The surface that the binder covered was a stretch of charged helix with an exposed loop beside it, on a pyrin domain-containing protein from Cryptodira, the hidden-necked turtles.

Here is the target, which may be just one domain of that protein: MAKTLRDRLLDTIRELGESDLKMFKDKLNNFQPKPGFNSIRWGELERADAVEITRLLVNYYEQDYAVEVARKVLEDMDKKNLAHNLFQATEKGE

And here is the antibody Fv we started from: VH: QVQLQETGGGLVQPGASMKLSCKASGFTSKIYVLYWVRQRPGQGLEWVAWINTEIGKFDYNDKVKGRATITRDTSSNTAYLQMSSLTSEDTAVYYCARITSYKSYWGQGTTVTVSS VL: DIVLTQTPLTLPVSPGQRATISCRASQSVLSSSTSDLQWYQQKPGQPPKLLVYWASNLKSGVPARFSGSGSGTDFTLTIHPVEPEDFATYFCQQDFGNSLTFGGGTKLEIK

Computed backbone of the complex, before any changes:
Amino acid sequence: MAKTLRDRLLDTIRELGESDLKMFKDKLNNFQPKPGFNSIRWGELERADAVEITRLLVNYYEQDYAVEVARKVLEDMDKKNLAHNLFQATEKGE
Amino acid sequence: QVQLQETGGGLVQPGASMKLSCKASGFTSKIYVLYWVRQRPGQGLEWVAWINTEIGKFDYNDKVKGRATITRDTSSNTAYLQMSSLTSEDTAVYYCARITSYKSYWGQGTTVTVSS
Amino acid sequence: DIVLTQTPLTLPVSPGQRATISCRASQSVLSSSTSDLQWYQQKPGQPPKLLVYWASNLKSGVPARFSGSGSGTDFTLTIHPVEPEDFATYFCQQDFGNSLTFGGGTKLEIK
């Protein structure tokens, strides 16, 4: 059964260990989105687990741009393989 | 599937105003940025204005700032571009588009011709 | 604004040959390890069609004879071999930061 874009994003974020998840939230809080979107505030990210982070990404950025944001954050964390795999799965799994 | 359709083009006189419409369908979310992009005859592509249809943030290319107004009607999933004080430099095909790095959706365009 | 300069403006080639189109950005469009540079194809009377995103990623459904390369400021679209349906105008496009701009275009013509 094909996974949704939201499910694939969640799977990717769940691959992060605890310290990497903290770094992901920090990088995401400092991420500068493209014009027309709002940044996700620290107050929403601080206690967020992978499920909540996924929800925030999709709600703030829409599913397609959320994948771009997640990829850039992961690359900024030097998680290049994880970033690459996320995008390959989402592009093909349309 | 996502579809965008422009209307409102036609022949207009210099100094007149126009109002273009872009109706969107098939989007699963209302939180996206819609662009108006124009193409003058035989030339390249130039963004004109954008709006986030849910949040309502917007901006204009400096070339049209002061003469352009972008709005939206969220209940009908329609965005509008109004421009006044039209000149021959505004003659173009006007596209509405949703553009991300790895996906783009474009309407078929509506032609505006500014001449007497 | 980031200016994208394409060369050549017109590129005559014969079917079966290689076409190479260049795009130079006035500023780097590199975001981390990924360049925010896309390539579009446009045929008369049609909207642009996305071919390549992030410099080198081929959009699903685009033939493998298309490829993109480059990073930062200098980018190349290569078509090999050129097929009759490939004669069209090609644009680079960037979406780095707060701007979205397009190159001036390269018209690929039959030689």

All the structures and binding outcomes we will look at were computed, and none was measured. Antibody residues carry VH or VL and are numbered sequentially along each chain, while bare residue names belong to the target.

At the start, VH CDR-H2 lay over the loop at P35 to N38, CDR-H3 met the acidic E62, D64 and E68, and VL reached across R71, K72, E75 and F87. Each step edited the best design so far, which I will call the parent sequence.

The first variant was VH S29L + VH I31T + VL S31T, and its predicted affinity fell far below that of the parent sequence. Both VH positions had only grazed E62, and VL 31 stayed at the fringe of K72. Elsewhere, VH R98 lost its salt bridge to E62, which may have mattered more than these marginal contacts.

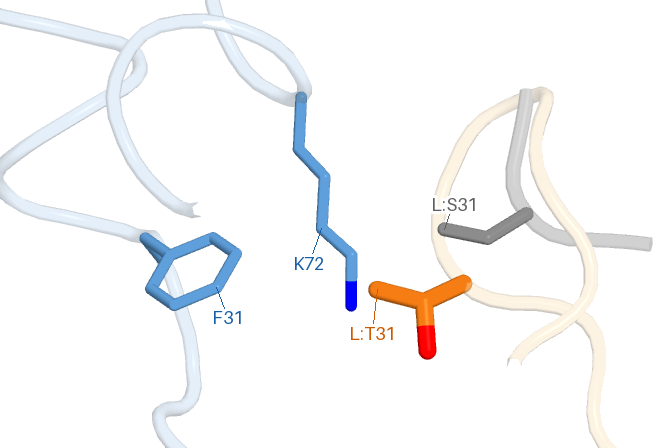
VL S31T is shown near F31 and K72, with the old side chain in gray, the new one in orange and target residues in blue. These views use one predicted model apiece and draw its polar contacts as dashes; a bond that most other predictions lack is treated as absent in the text.

Under VH I31V + VH K103S + VL S32G, computed affinity went down. VH K103, in CDR-H3, had formed salt bridges with D64 and E94, whereas the short, neutral serine hardly reached D64. The other two positions made only glancing contacts. Lost charge pairing was a possible cause, though this step could not isolate it.

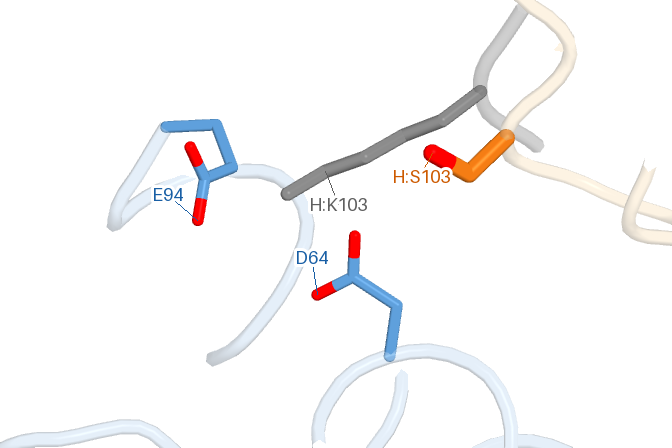
VH K103S is shown with D64 and E94.

With VH N52I + VL Y53R, the modelled hold on the target loosened sharply. VH N52 had hydrogen-bonded to the backbone of G36, which an isoleucine side chain cannot do, and the framework residue VL Y53 had rested against F87. The variant could not be placed with confidence, so its new contacts were unknown.

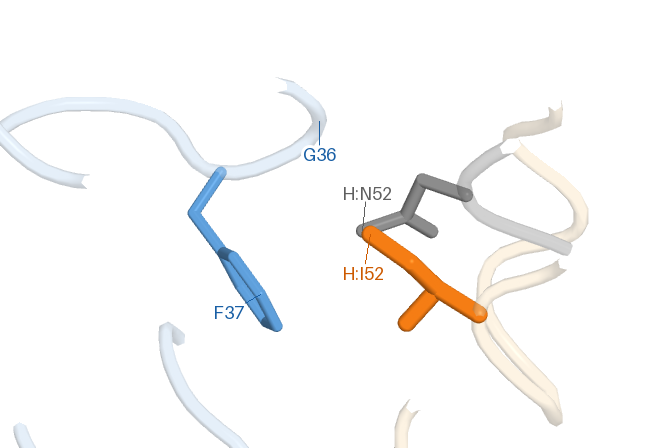
VH N52I is shown with G36 and F37.

Next came VL Y53H + VL N57Y, a probable improvement in the predictions. The histidine gave up the tyrosine's packing on F87 and hydrogen-bonded to R71. In CDR-L2, VL N57 had made no consistent contact, but the new tyrosine lay against F87 and hydrogen-bonded to E75. A ring tipped with a hydroxyl plausibly suited a spot where an aromatic residue sat near an acid. Both edits entered the parent sequence.

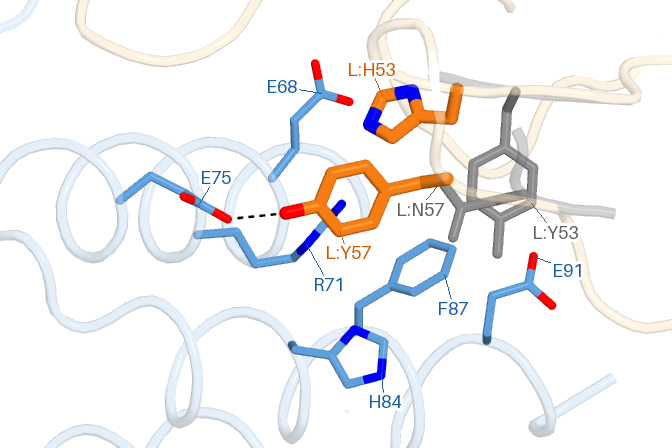
VL Y53H + VL N57Y is shown among E68, R71, E75, H84, F87 and E91.

For variant VL S31I + VL T34S, predicted affinity decreased greatly. In this parent sequence, VL S31 lay against K72, while VL T34 hydrogen-bonded to K72 and touched E75. Both replacements merely brushed the target. CDR-L1 had apparently needed a close, polar fit along this charged helix.

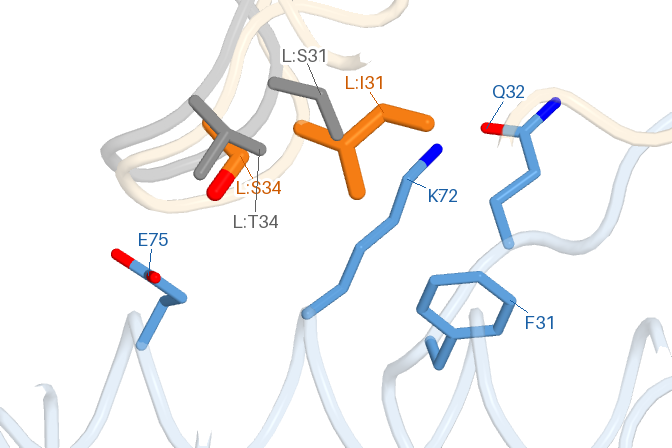
VL T34S + VL S31I is shown with F31, Q32, K72 and E75.

Under VH T53F + VH I99L, computed affinity went up. Neither position, one in CDR-H2 and one in CDR-H3, touched the target consistently before or after, so direct contacts did not explain the gain. Nearby, VH I31 came to rest on F37, VH N52 on G36 and VH T100 on Y65, while VH Y32 lost contacts. The loops may have settled differently. Both edits were carried forward.

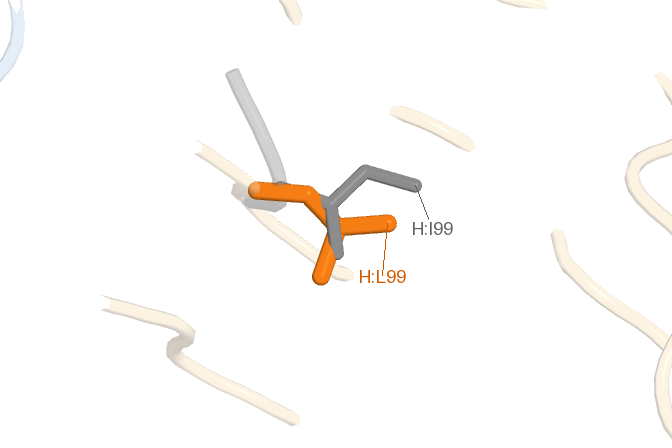
VH I99L is shown with no target residue near enough to draw.

With VH S29H + VH W50F + VH S101H, the predicted hold became much looser. VH H29 gained a hydrogen bond to Q63, and VH F50 covered P35 and G36 as the tryptophan had. But VH S101 had hydrogen-bonded to E68 through both backbone and side chain, and histidine only leaned against that glutamate. I would suspect the loss of those bonds, without excluding the other edits.

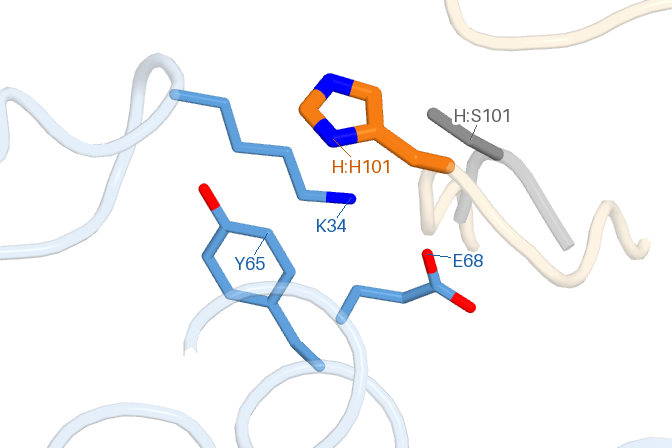
VH S101H is shown with K34, Y65 and E68.

VH T100R + VL H53Y was, by the computation, a probable large impairment. Arginine kept the threonine's contact with Y65 but found no salt bridge, and next door VH S101 lost both bonds to E68. The restored VL tyrosine packed on F87 and hydrogen-bonded to E91, but gave up the bond to R71. Either disturbance could have contributed.

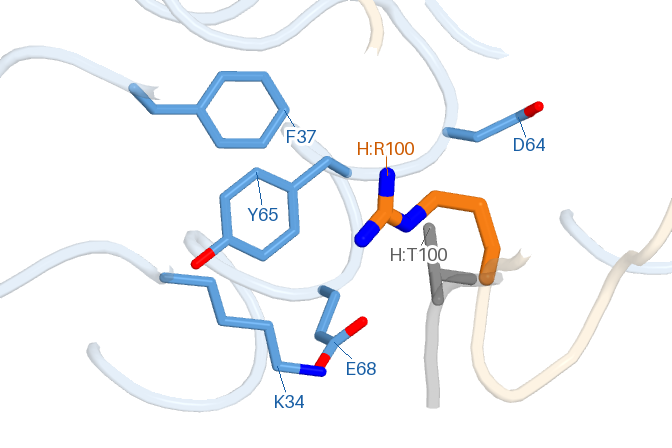
VH T100R is shown among K34, F37, D64, Y65 and E68.

Variant VL H53D + VL W54Y + VL Y57I had lower predicted affinity than the parent sequence. The aspartate held neither R71 nor F87. VL W54 had spread across R71 and K72, whereas the smaller tyrosine lay on E68. Isoleucine kept F87 and reached K92, but had no hydroxyl for E75. The whole pose shifted too, so these rings may have helped position VL together.

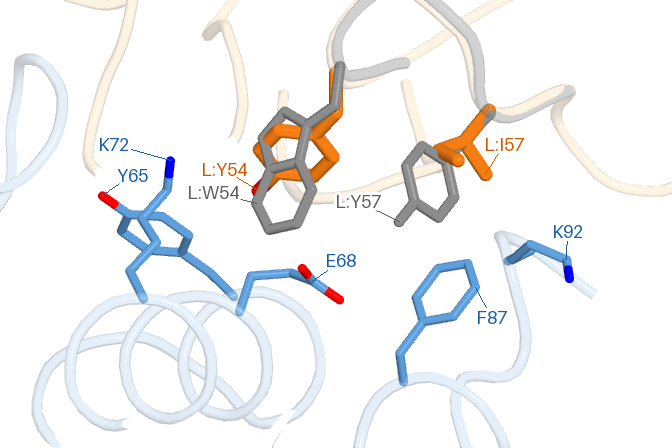
VL W54Y + VL Y57I is shown with Y65, E68, K72, F87 and K92, the old binder overlaid on the new pose.

Under VH I31T + VH T100E + VL Y57R, modelled affinity dropped steeply. VH 31 traded packing on F37 and Y61 for a hydrogen bond to the backbone of N59. VH E100 added contacts with K34 and F37, but brought an acid into a loop facing D64 and E68, and VH S101 lost its backbone bond to E68. VL R57 kept F87 and paired with E75, yet sat near the like charge of R71. Attractive new contacts apparently did not cover their costs.

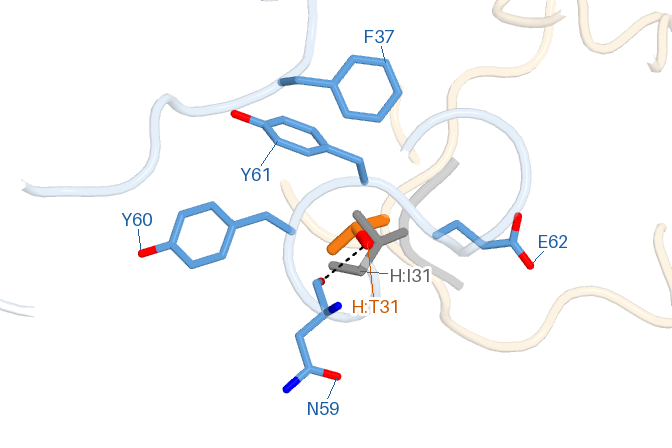
VH I31T is shown with F37, N59, Y60, Y61 and E62.

With VH F27V + VH T28S + VH T100I, the predicted hold tightened. VH 27 stayed out of contact, and VH 28 actually lost a hydrogen bond to E62. Where VH T100 had touched Y65 alone, isoleucine packed against D64, Y65 and E68. Acidic side chains have carbon stems, and a compact hydrophobic group can lie along them. That was the likeliest source of the gain, though all three edits entered the parent sequence together.

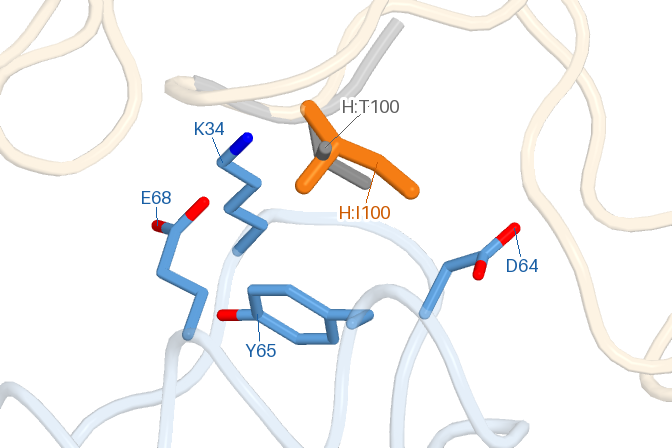
VH T100I is shown with K34, D64, Y65 and E68.

VH L99P + VH K103F came out as a probable severe impairment in the model. Phenylalanine packed against L5, D64 and T90 in place of the lysine's salt bridge to D64. VH 99 still made no contact, but proline restricts the backbone, and neighbouring VH I100 came away from D64. Either the bulky ring or the proline may have distorted CDR-H3.

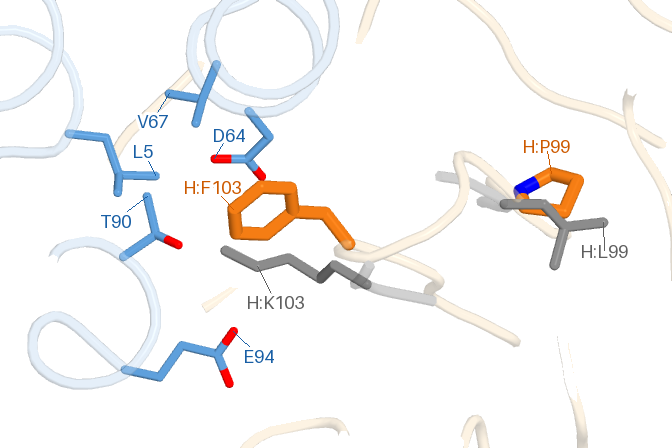
VH K103F + VH L99P is shown with L5, D64, V67, T90 and E94.

For variant VH K103Q + VL L58F, predicted affinity roughly matched the parent sequence, which was kept. Glutamine lost the salt bridge to D64 and made no lasting contact. VL 58 skimmed F87 with either side chain, while VL K59 gained packing on E91. Unless the VL edit compensated, that salt bridge was dispensable, which cautions against blaming the earlier losses on it alone.

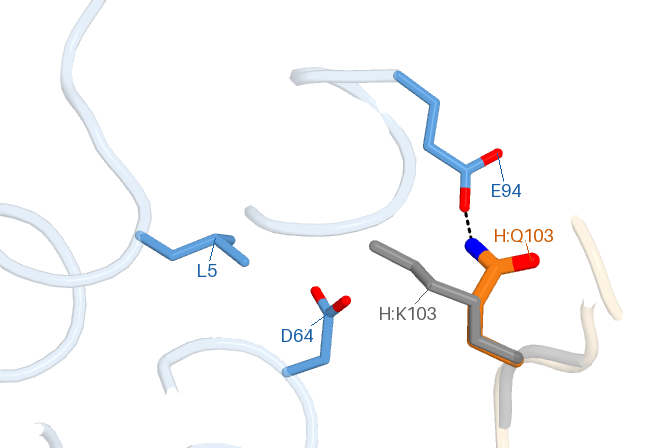
VH K103Q is shown with L5, D64 and E94.

Under VH I31V + VH S101D + VL S33I, computed affinity went far down. The shorter valine lost F37 and Y61. VH D101 kept the backbone bond to E68 and gained a salt bridge to K34, but replaced a hydroxyl that had bonded to E68 with a like charge. VL S33 had hydrogen-bonded to E75 and K80, whereas isoleucine only rested on E75. Each edit offered a plausible reason for the fall.

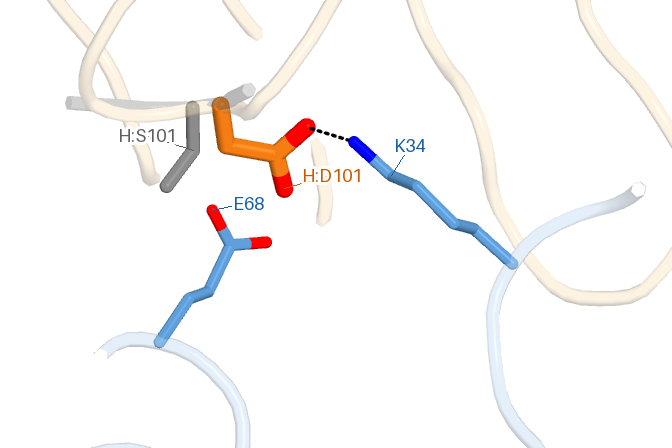
VH S101D is shown with K34 and E68.

With VH N52D + VL G97H, the modelled hold loosened greatly. Aspartate is about the size of asparagine but lacks its amide hydrogen-bond donor, and the bond to the G36 backbone disappeared. In CDR-L3, VL G97 had scarcely met P35, and histidine found no stable contact. The missing donor was my leading suspect, although replacing a glycine can also strain a loop.

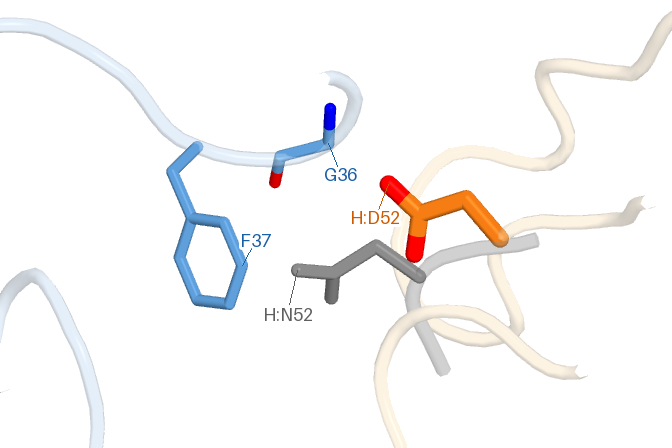
VH N52D is shown with G36 and F37.

VH I31F + VL H53F was computed to be a probable major impairment. VH F31 lost the isoleucine's packing on F37 and Y61, so a larger hydrophobic group did not mean more contact. VL F53 stayed on F87 but had no ring nitrogen to hydrogen-bond with R71. Shape may have mattered at the first site and polarity at the second.

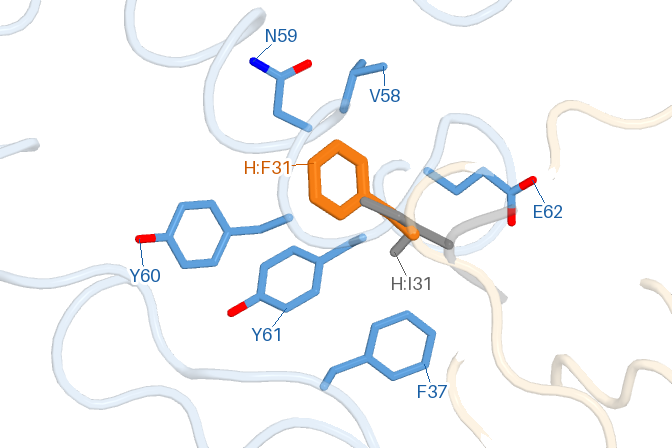
VH I31F is shown with F37, V58, N59, Y60, Y61 and E62.

Variant VH K57S + VL W54Y showed a large decrease in predicted affinity. VH K57 had lain along G36 and hydrogen-bonded to N38, while serine reached only the G36 backbone. VL Y54 touched E68 and R71 but lost K72, and CDR-L1 shed bonds to K72 and E75. The broader tryptophan may have supported that neighbouring loop.

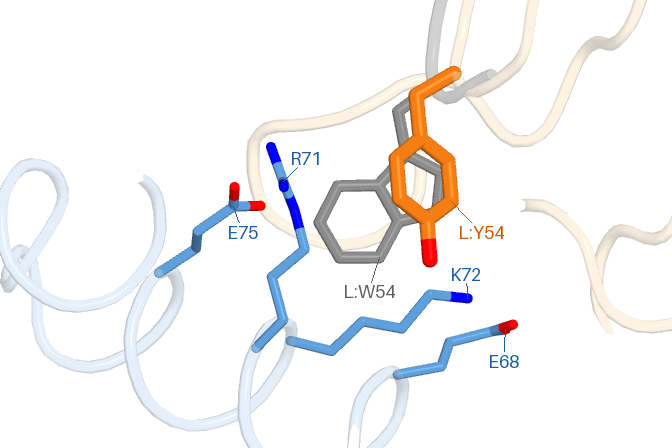
VL W54Y is shown with E68, R71, K72 and E75.

That left the parent sequence carrying VH F27V + VH T28S + VH T53F + VH I99L + VH T100I + VL Y53H + VL N57Y as the best design overall. It was predicted to bind far better than the start, with a confidently modelled interface.

Here is its sequence: VH: QVQLQETGGGLVQPGASMKLSCKASGVSSKIYVLYWVRQRPGQGLEWVAWINFEIGKFDYNDKVKGRATITRDTSSNTAYLQMSSLTSEDTAVYYCARLISYKSYWGQGTTVTVSS VL: DIVLTQTPLTLPVSPGQRATISCRASQSVLSSSTSDLQWYQQKPGQPPKLLVHWASYLKSGVPARFSGSGSGTDFTLTIHPVEPEDFATYFCQQDFGNSLTFGGGTKLEIK

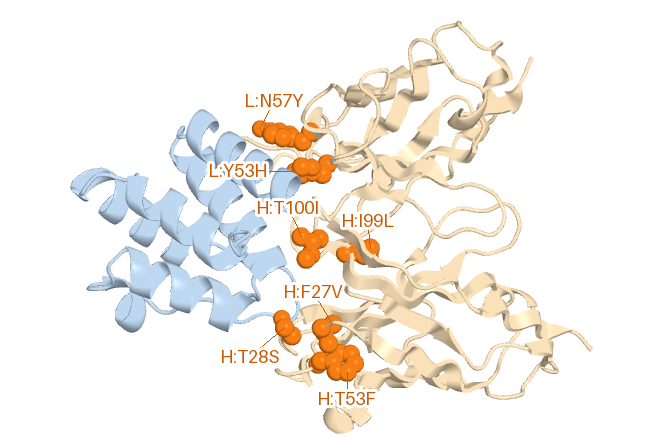
The whole final complex is shown with the target in pale blue, the binder in pale orange and the side chains that differ from the start as orange spheres.

So what did this target want? Since edits always came in groups, take these as inferences. Over the exposed loop, the predictions favored an aromatic at VH 50, an amide at VH 52 for the G36 backbone, lysine at VH 57 for N38, and isoleucine at VH 31 against F37 and Y61. At the acidic patch, they favored VH R98 paired with E62 and D64, a compact hydrophobic residue at VH 100, serine at VH 101 for E68, and VH Y102 packed alongside. VH 103 appeared to accept glutamine as well as lysine.

On the VL side, the predictions favored histidine at 53 for R71 and F87, tryptophan at 54 across R71 and K72, and tyrosine at 57 spanning E75 and F87, with small hydroxyl side chains in CDR-L1 facing K72 to K80. They argued against charged residues at VH 100, bulk or an acid at VH 101, hydrophobic replacements for the CDR-L1 serines, and any new salt bridge that came with a like charge next door.